Engineer: This site on a PTS EIIA type-2 domain-containing protein mixes greasy methionine and isoleucine side chains with charges of both signs. How does a small helical binder cover the first while pairing with the second?

The target sequence is: MHLSEILTPKDLHLGFNPGDKWNGIRILVENLVAAGRLSSERQADVLEDVLEREHSMSTGMEDGIAIPHAAVEGIEEVLATVGFVDADAQLDFDAVDGLPTQVVVLLVIPREQKMLHIRTMAEVARVLGDQELLARLVACGDQDEAYTLLTSATHST

The starting minibinder is: SEETRANMTREDQKAARRQIMRMLRALARIELAREEAAKTDPALYEVLKAEFEASLQELVDYADEYVGF

A model of the two together, with the target as the first chain:
């Protein structure tokens, strides 16, 4: 699978300045609802699941990526949205390397589909683990430019 | 396992988080190489298919033990 196949331009949020990781997760879940990806009835329970998973072990990884996520009931496919943190923001996601997070990928995954879970996370790690790409994505002027870059990168090794 | 994760120190957790990222990146590289081989080299495709399946199983086992989904 390719990351560009589960995202659209409207799922890419530039200038993401939530202040802290908990508010960041809340905003990204709101974005899924606002984009029509997630029913508003599901907002509170999905948010609770993602927060619970983040509390158990931080998803702030090396190289500026964080992947808050949860496996939930009642969805048929992966729901995803991305926050690109402004270069001057200092978002703390308790990252493995102790450095600020530059991109936050929220994943909401069908509970029964463990293999889809792994493959999605592998694709995110591959594409968004590229520091040069992250710097270019954060510098984009709009969602369409960012999506074009992302699409090019998902087809590269 | 729940028991293993409950006994992990903060440094153990960081090591597991680093390891899972390395395994995820390796799996993604194998998948891309396999997709290319499917077009150009059937024998290599079969080798990479087997490597992908083995790496996926190792990642699942590691995540179940040390990280959780």
């Amino acid at each position: 699978m390719h990351l560009s196949e589960i995202l659209t331009p409207k799922d890419l949020h530039l200038g993401f300045n939530p202040g802290d990781k908990w508010n960041g997760i809340r905003i990204l879940v709101e974005n899924l609802v606002a984009a029509g990806r997630l029913s508003s009835e599901r907002q509170a329970d999905v948010l609770e699941d993602v927060l619970e998973r983040e509390h158990s072990m931080s998803t702030g990884m090396e190289d500026g990526i964080a992947i808050p996520h949860a496996a939930v009931e009642g969805i048929e496919e992966v729901l995803a949205t991305v926050g690109f943190v402004d270069a001057d923001a200092q978002l703390d996601f308790d990252a493995v390397d102790g450095l600020p997070t530059q991109v936050v990928v929220l994943l909401v995954i069908p509970r029964e589909q463990k293999m889809l879970h792994i493959r999605t996370m592998a694709e995110v790690a591959r594409v968004l683990g590229d520091q040069e790409l992250l710097a270019r994505l954060v510098a984009c002027g709009d969602q369409d430019e960012a999506y074009t870059l992302l699409t090019s990168a998902t087809h590269s090794t | 396992s729940e028991e293993t994760r409950a006994n992990m120190t903060r440094e153990d957790q960081k090591a597991a988080r680093r390891q899972i990222m390395r395994m995820l990146r390796a799996l993604a590289r194998i998948e891309l190489a396999r997709e290319e081989a499917a077009k150009t080299d059937p024998a290599l495709y079969e080798v990479l298919k087997a490597e992908f399946e083995a790496s996926l199983q190792e990642l699942v086992d590691y995540a179940d033990e040390y990280v959780g989904f």

Analyst: Its second and third helices face that mixed surface, and each round compares replacements in the binder with the baseline, the best design so far. Every structure and effect here is a prediction, with no binding measurements behind it.

Engineer: What does A28K/V67L do?

Analyst: The pair is expected to enhance affinity and becomes the baseline. In helix 2, A28 lay against target A122 and R126; lysine reaches target E123 for a salt bridge, though it sits near the like-charged R126. In helix 3, V67 only grazed the target, whereas leucine packs against target M57 and makes a backbone hydrogen bond to target R53. Either replacement could be responsible.

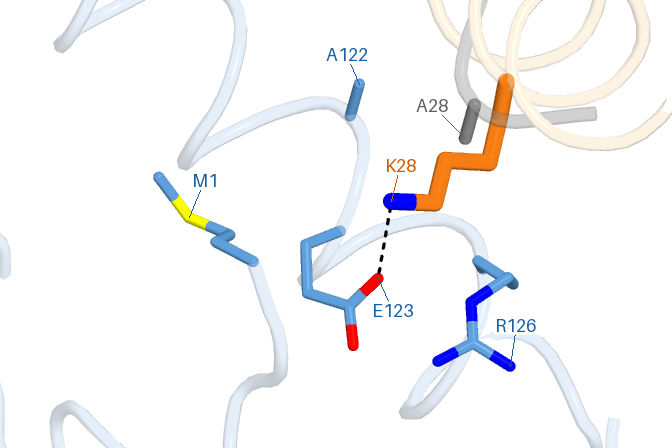
A28K is shown with the old side chain in gray, the new one in orange, and target residues including A122, E123 and R126 in blue. Only one of the repeated predictions is pictured each time, with dashes for its possible hydrogen bonds; the text follows the consensus of the predictions, so the two can differ.

Engineer: And R17K/M21P, both in helix 2?

Analyst: That design is far less likely to bind, by the model, and has no reliable placement on the target. R17 had hydrogen-bonded to target S58 and the backbone of G60 and D94, while M21 covered target M61 and A125. Lysine offers fewer hydrogen-bond donors and proline disrupts helices, so both are suspects.

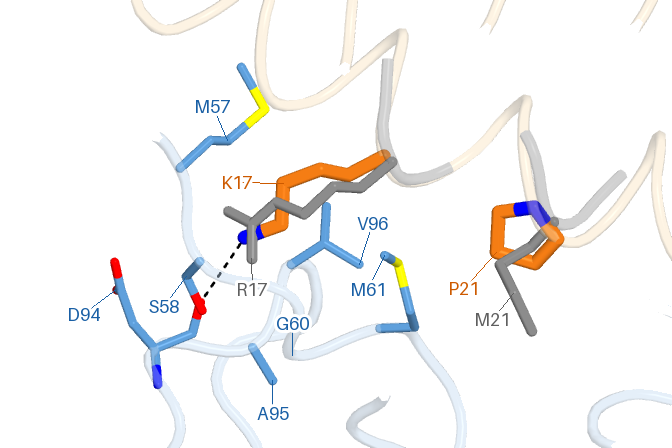
R17K/M21P is shown near target S58, G60, M61 and D94.

Engineer: What about L24G?

Analyst: The predicted effect is negative. From helix 2, leucine covered target I118, M121 and A122, while glycine scarcely reaches A122. Binder I20 picks up M121, but probably cannot make up for the missing nonpolar bulk.

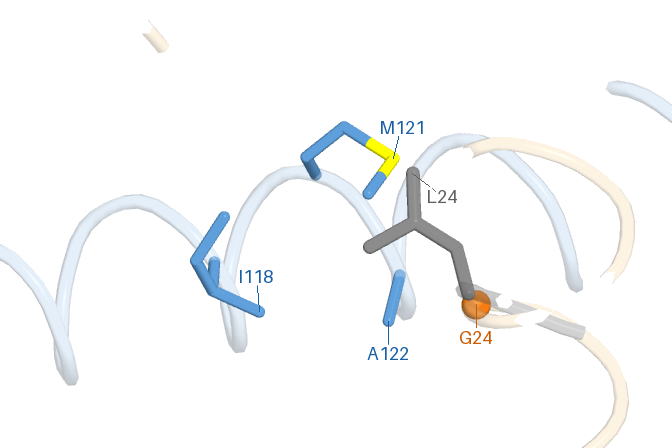
L24G is shown beside target I118, M121 and A122.

Engineer: How does D64G/F69M fare?

Analyst: It is expected to reduce affinity sharply. Glycine removes the helix 3 salt bridge to target K114. At the binder's tail, methionine keeps phenylalanine's contacts with target H117 and I118 and adds K114, but loses target H69 and M121. The lost charge pair and the lost ring may both matter.

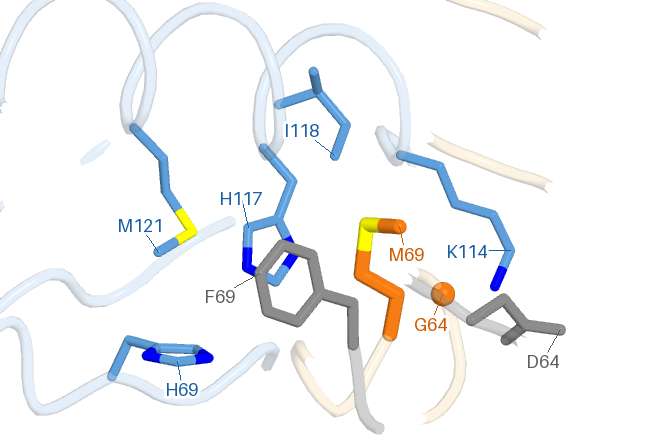
D64G/F69M is shown with target H69, K114, H117, I118 and M121.

Engineer: What happens with Q13D?

Analyst: The predicted effect is strongly negative. Both residues rest against target M57 from helix 2, and binder K14 even gains a salt bridge to target D94, so the contacts do not explain it. A short, charged side chain may simply be a poor neighbor for methionine.

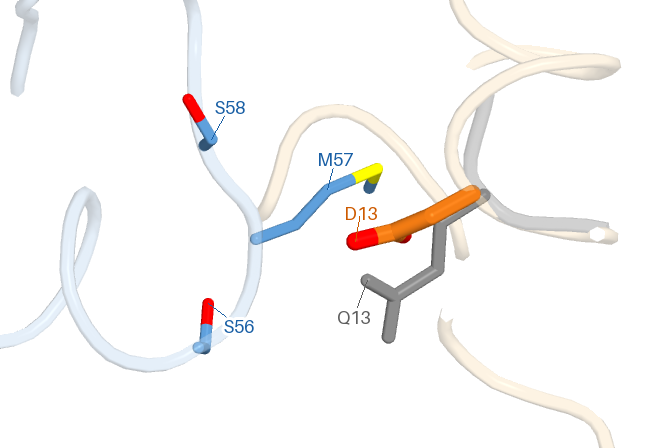
Q13D is shown next to target S56, M57 and S58.

Engineer: And R5Y/L67I?

Analyst: By the model, this binder is much less likely to bind. In helix 1, R5 had no stable partner, and tyrosine now leans on target S56. Isoleucine at 67 still touches target M57 but loses the backbone hydrogen bond to target R53. Branching near the backbone might unsettle the end of helix 3, though the tyrosine could also be at fault.

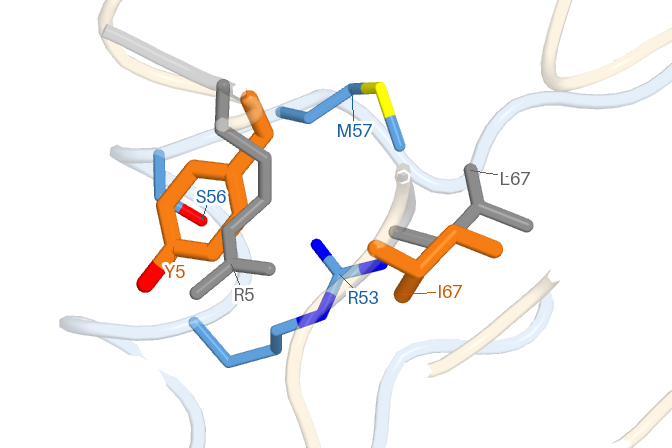
R5Y/L67I is shown with target R53, S56 and M57.

Engineer: What comes of F52L/Y66D in helix 3?

Analyst: It is expected to reduce affinity. F52 lay against target R119 and Y66 brushed target M57; neither new residue holds a contact. Binder F69 also slips off target H117 and I118, so the rings may help position this part of the binder.

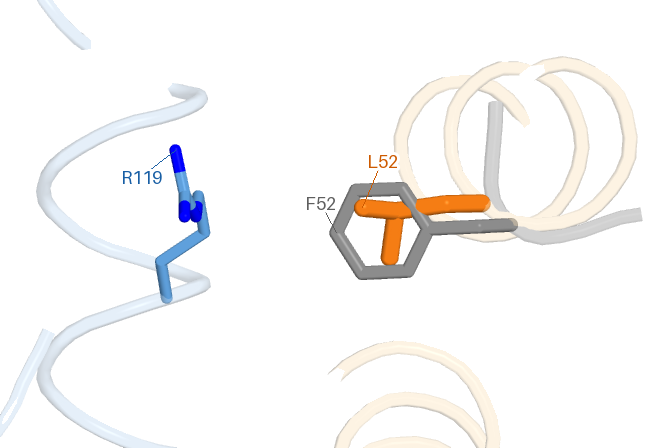
F52L is shown beside target R119.

Engineer: Suppose the charge is reversed, with K28E?

Analyst: The predicted effect is negative, and large. Glutamate still touches target R126 but loses the salt bridge to target E123, and binder E31 loses its bridge to target R119. I infer that pairing with E123 matters more here than complementing R126.

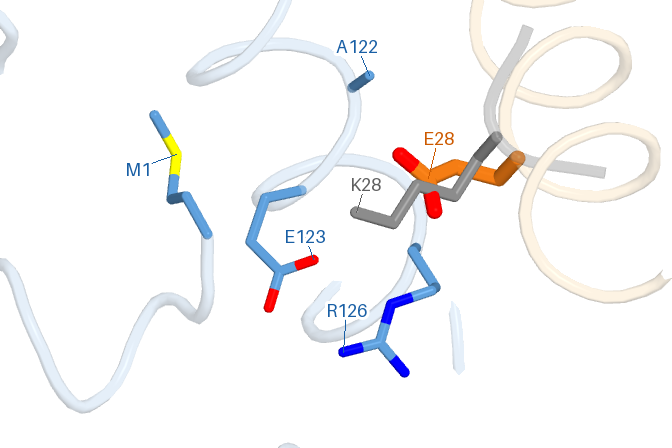
K28E is shown among target A122, E123 and R126.

Engineer: What does L56W give?

Analyst: A design far less likely to bind, by the model. Leucine in helix 3 fitted against target M115, I118 and R119; tryptophan trades R119 for K114. Binder L24 loses target I118 and binder V60 loses target M115, suggesting that the large ring crowds its neighbors away.

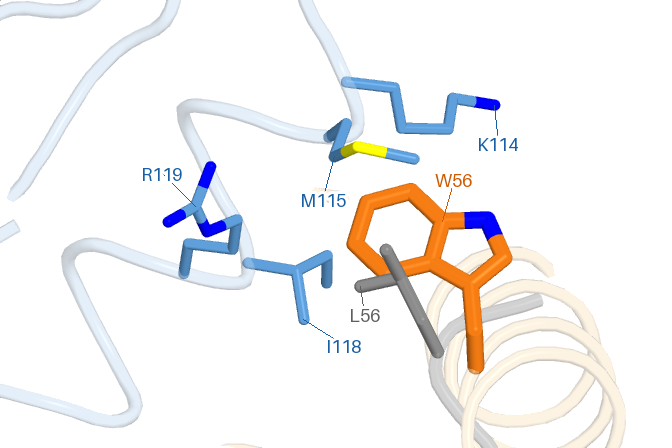
L56W is shown against target K114, M115, I118 and R119.

Engineer: And M21V?

Analyst: It is expected to reduce affinity greatly. Valine keeps target M61 but falls short of target A125, and binder R17 loses contact with M61 as its hydrogen bonding shifts. Methionine's length and flexibility probably suit this spot better than a short, branched side chain.

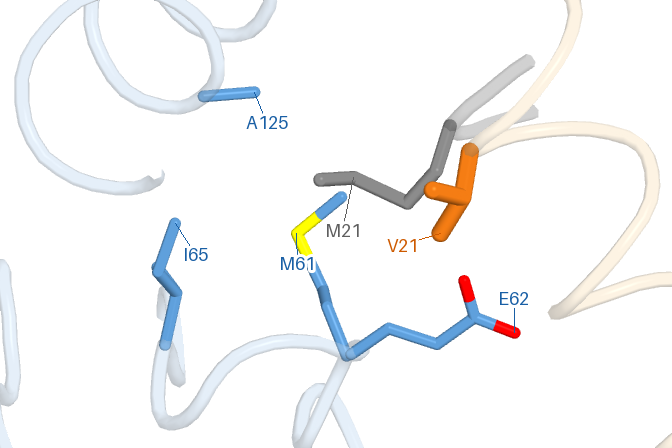
M21V is shown near target M61, E62, I65 and A125.

Engineer: How about V60W/F69H?

Analyst: Here the predicted effect is heavily negative. V60 in helix 3 touched target K114, M115 and I118, and tryptophan gives up M115. Histidine at 69 hydrogen-bonds to target H117 but leaves target H69, I118 and M121. One polar bond seems poor compensation for that packing, though the two replacements cannot be separated.

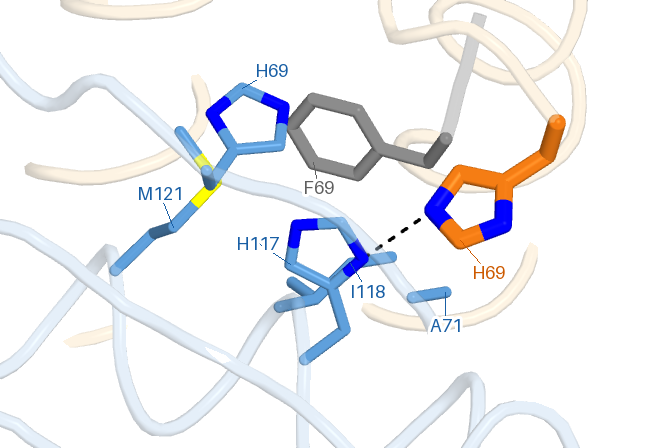
F69H is shown with target H69, H117, I118 and M121.

Engineer: What is the effect of L59T?

Analyst: This design is more likely to bind, by the model, and becomes the baseline. The smaller, more polar threonine packs against target I118 from helix 3, as leucine did. With no partner gained or lost, the contacts leave the improvement unexplained.

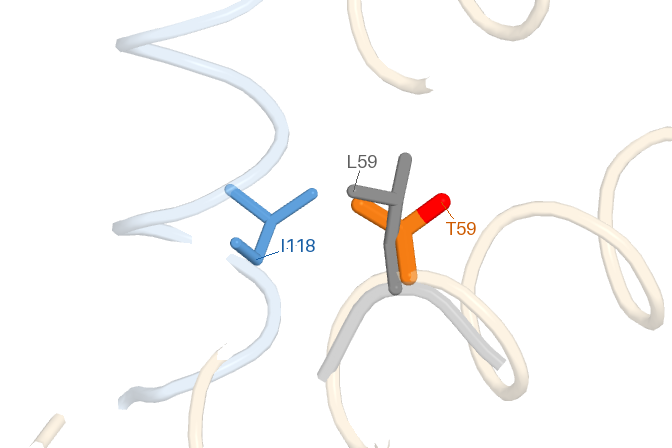
L59T is shown beside target I118.

Engineer: And G68S, in the tail?

Analyst: The predicted effect is essentially neutral, so the baseline stays. Glycine only skimmed target R53, while serine makes a backbone hydrogen bond to it. Binder F69, however, exchanges target H69 and M121 for K114, which may cancel the gain.

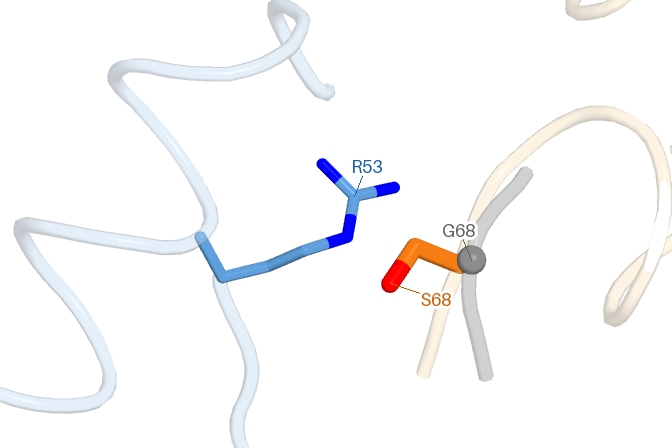
G68S is shown next to target R53.

Engineer: Where does R17N/D64R lead?

Analyst: It is expected to reduce affinity. Asparagine stays against target M61 and V96 and bonds to the backbone of target S58, but loses arginine's bonds to target G60 and D94. R64 finds no lasting partner, as one might expect of a positive charge replacing the partner of target K114. Either loss could account for it.

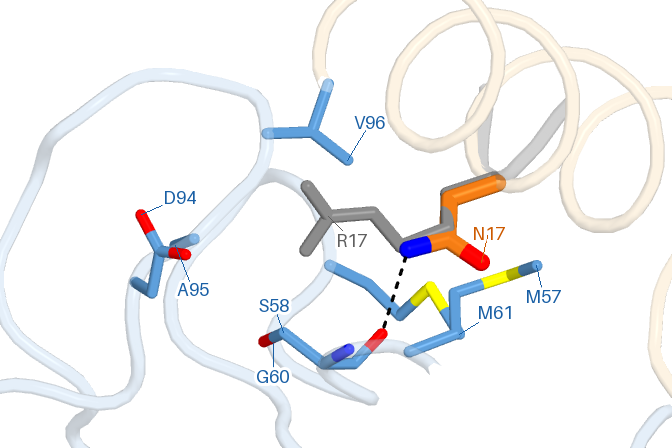
R17N is shown among target S58, G60, M61, D94 and V96.

Engineer: And R17E/D64E?

Analyst: The model rates it less likely to bind. E64 preserves the salt bridge to target K114, while E17 keeps its packing on target M61 and V96 but none of arginine's hydrogen bonds. Glutamate cannot donate to backbone carbonyls, making position 17 the likelier cause, although it is not changed alone.

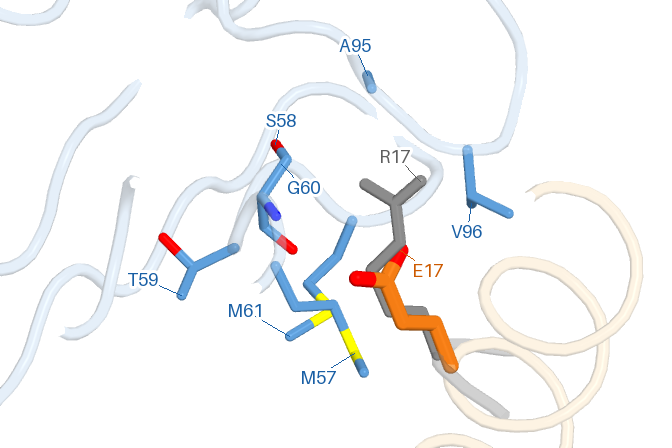
R17E is shown near target S58, G60, M61 and V96.

Engineer: What about M21D/L56A?

Analyst: The predicted effect is severely negative. Aspartate still touches target M61, as methionine did, but brings a like charge close to target E62. Alanine keeps target M115 and loses I118 and R119. Repulsion and thinner packing could both contribute.

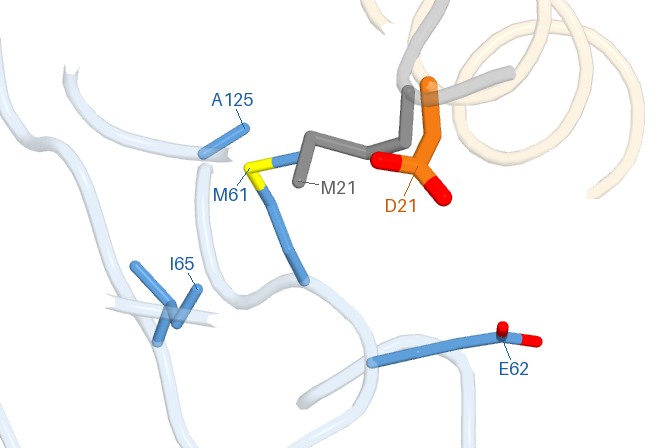
M21D is shown beside target M61, E62, I65 and A125.

Engineer: Which design is best overall?

Analyst: The one carrying A28K/L59T/V67L. It has a confidently modelled interface and is far more likely to bind than the start, by the model.

Its sequence is: SEETRANMTREDQKAARRQIMRMLRALKRIELAREEAAKTDPALYEVLKAEFEASLQETVDYADEYLGF

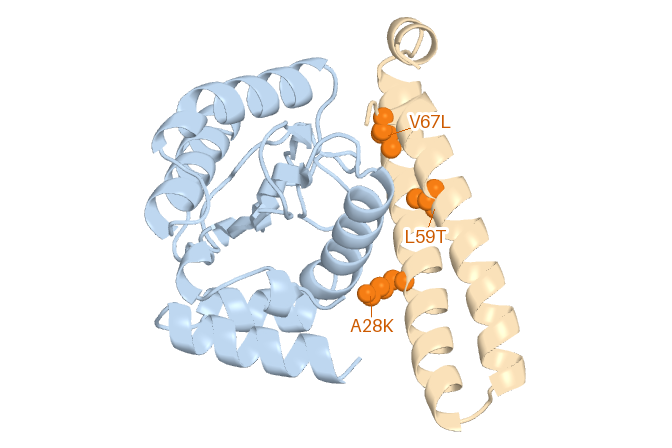
The final complex is shown with the target in pale blue, the binder in pale orange and the side chains that differ from the start as orange spheres.

Engineer: So what does this target want from a binder?

Analyst: The predictions favor closely fitted nonpolar side chains over target M61, M115, I118 and M121: methionine at binder position 21 and leucine at 24 and 56. Valine at 60, leucine at 67 and phenylalanine at 52 and 69 also appear preferable, though that evidence comes from paired replacements. Threonine is favored over leucine at 59.

Around that core, they favor lysine at 28 facing target E123 and glutamine at 13 against target M57. Paired replacements also point to arginine at 17, donating hydrogen bonds to the target's loops, and an acid at 64 facing target K114. Binder R10, R18, R25 and E31 form further modelled salt bridges but are never varied.

The predictions argue against acids at 13 or 28, smaller side chains at 21 or 24, and tryptophan at 56. They also caution against accepting a new hydrogen bond at the cost of existing packing.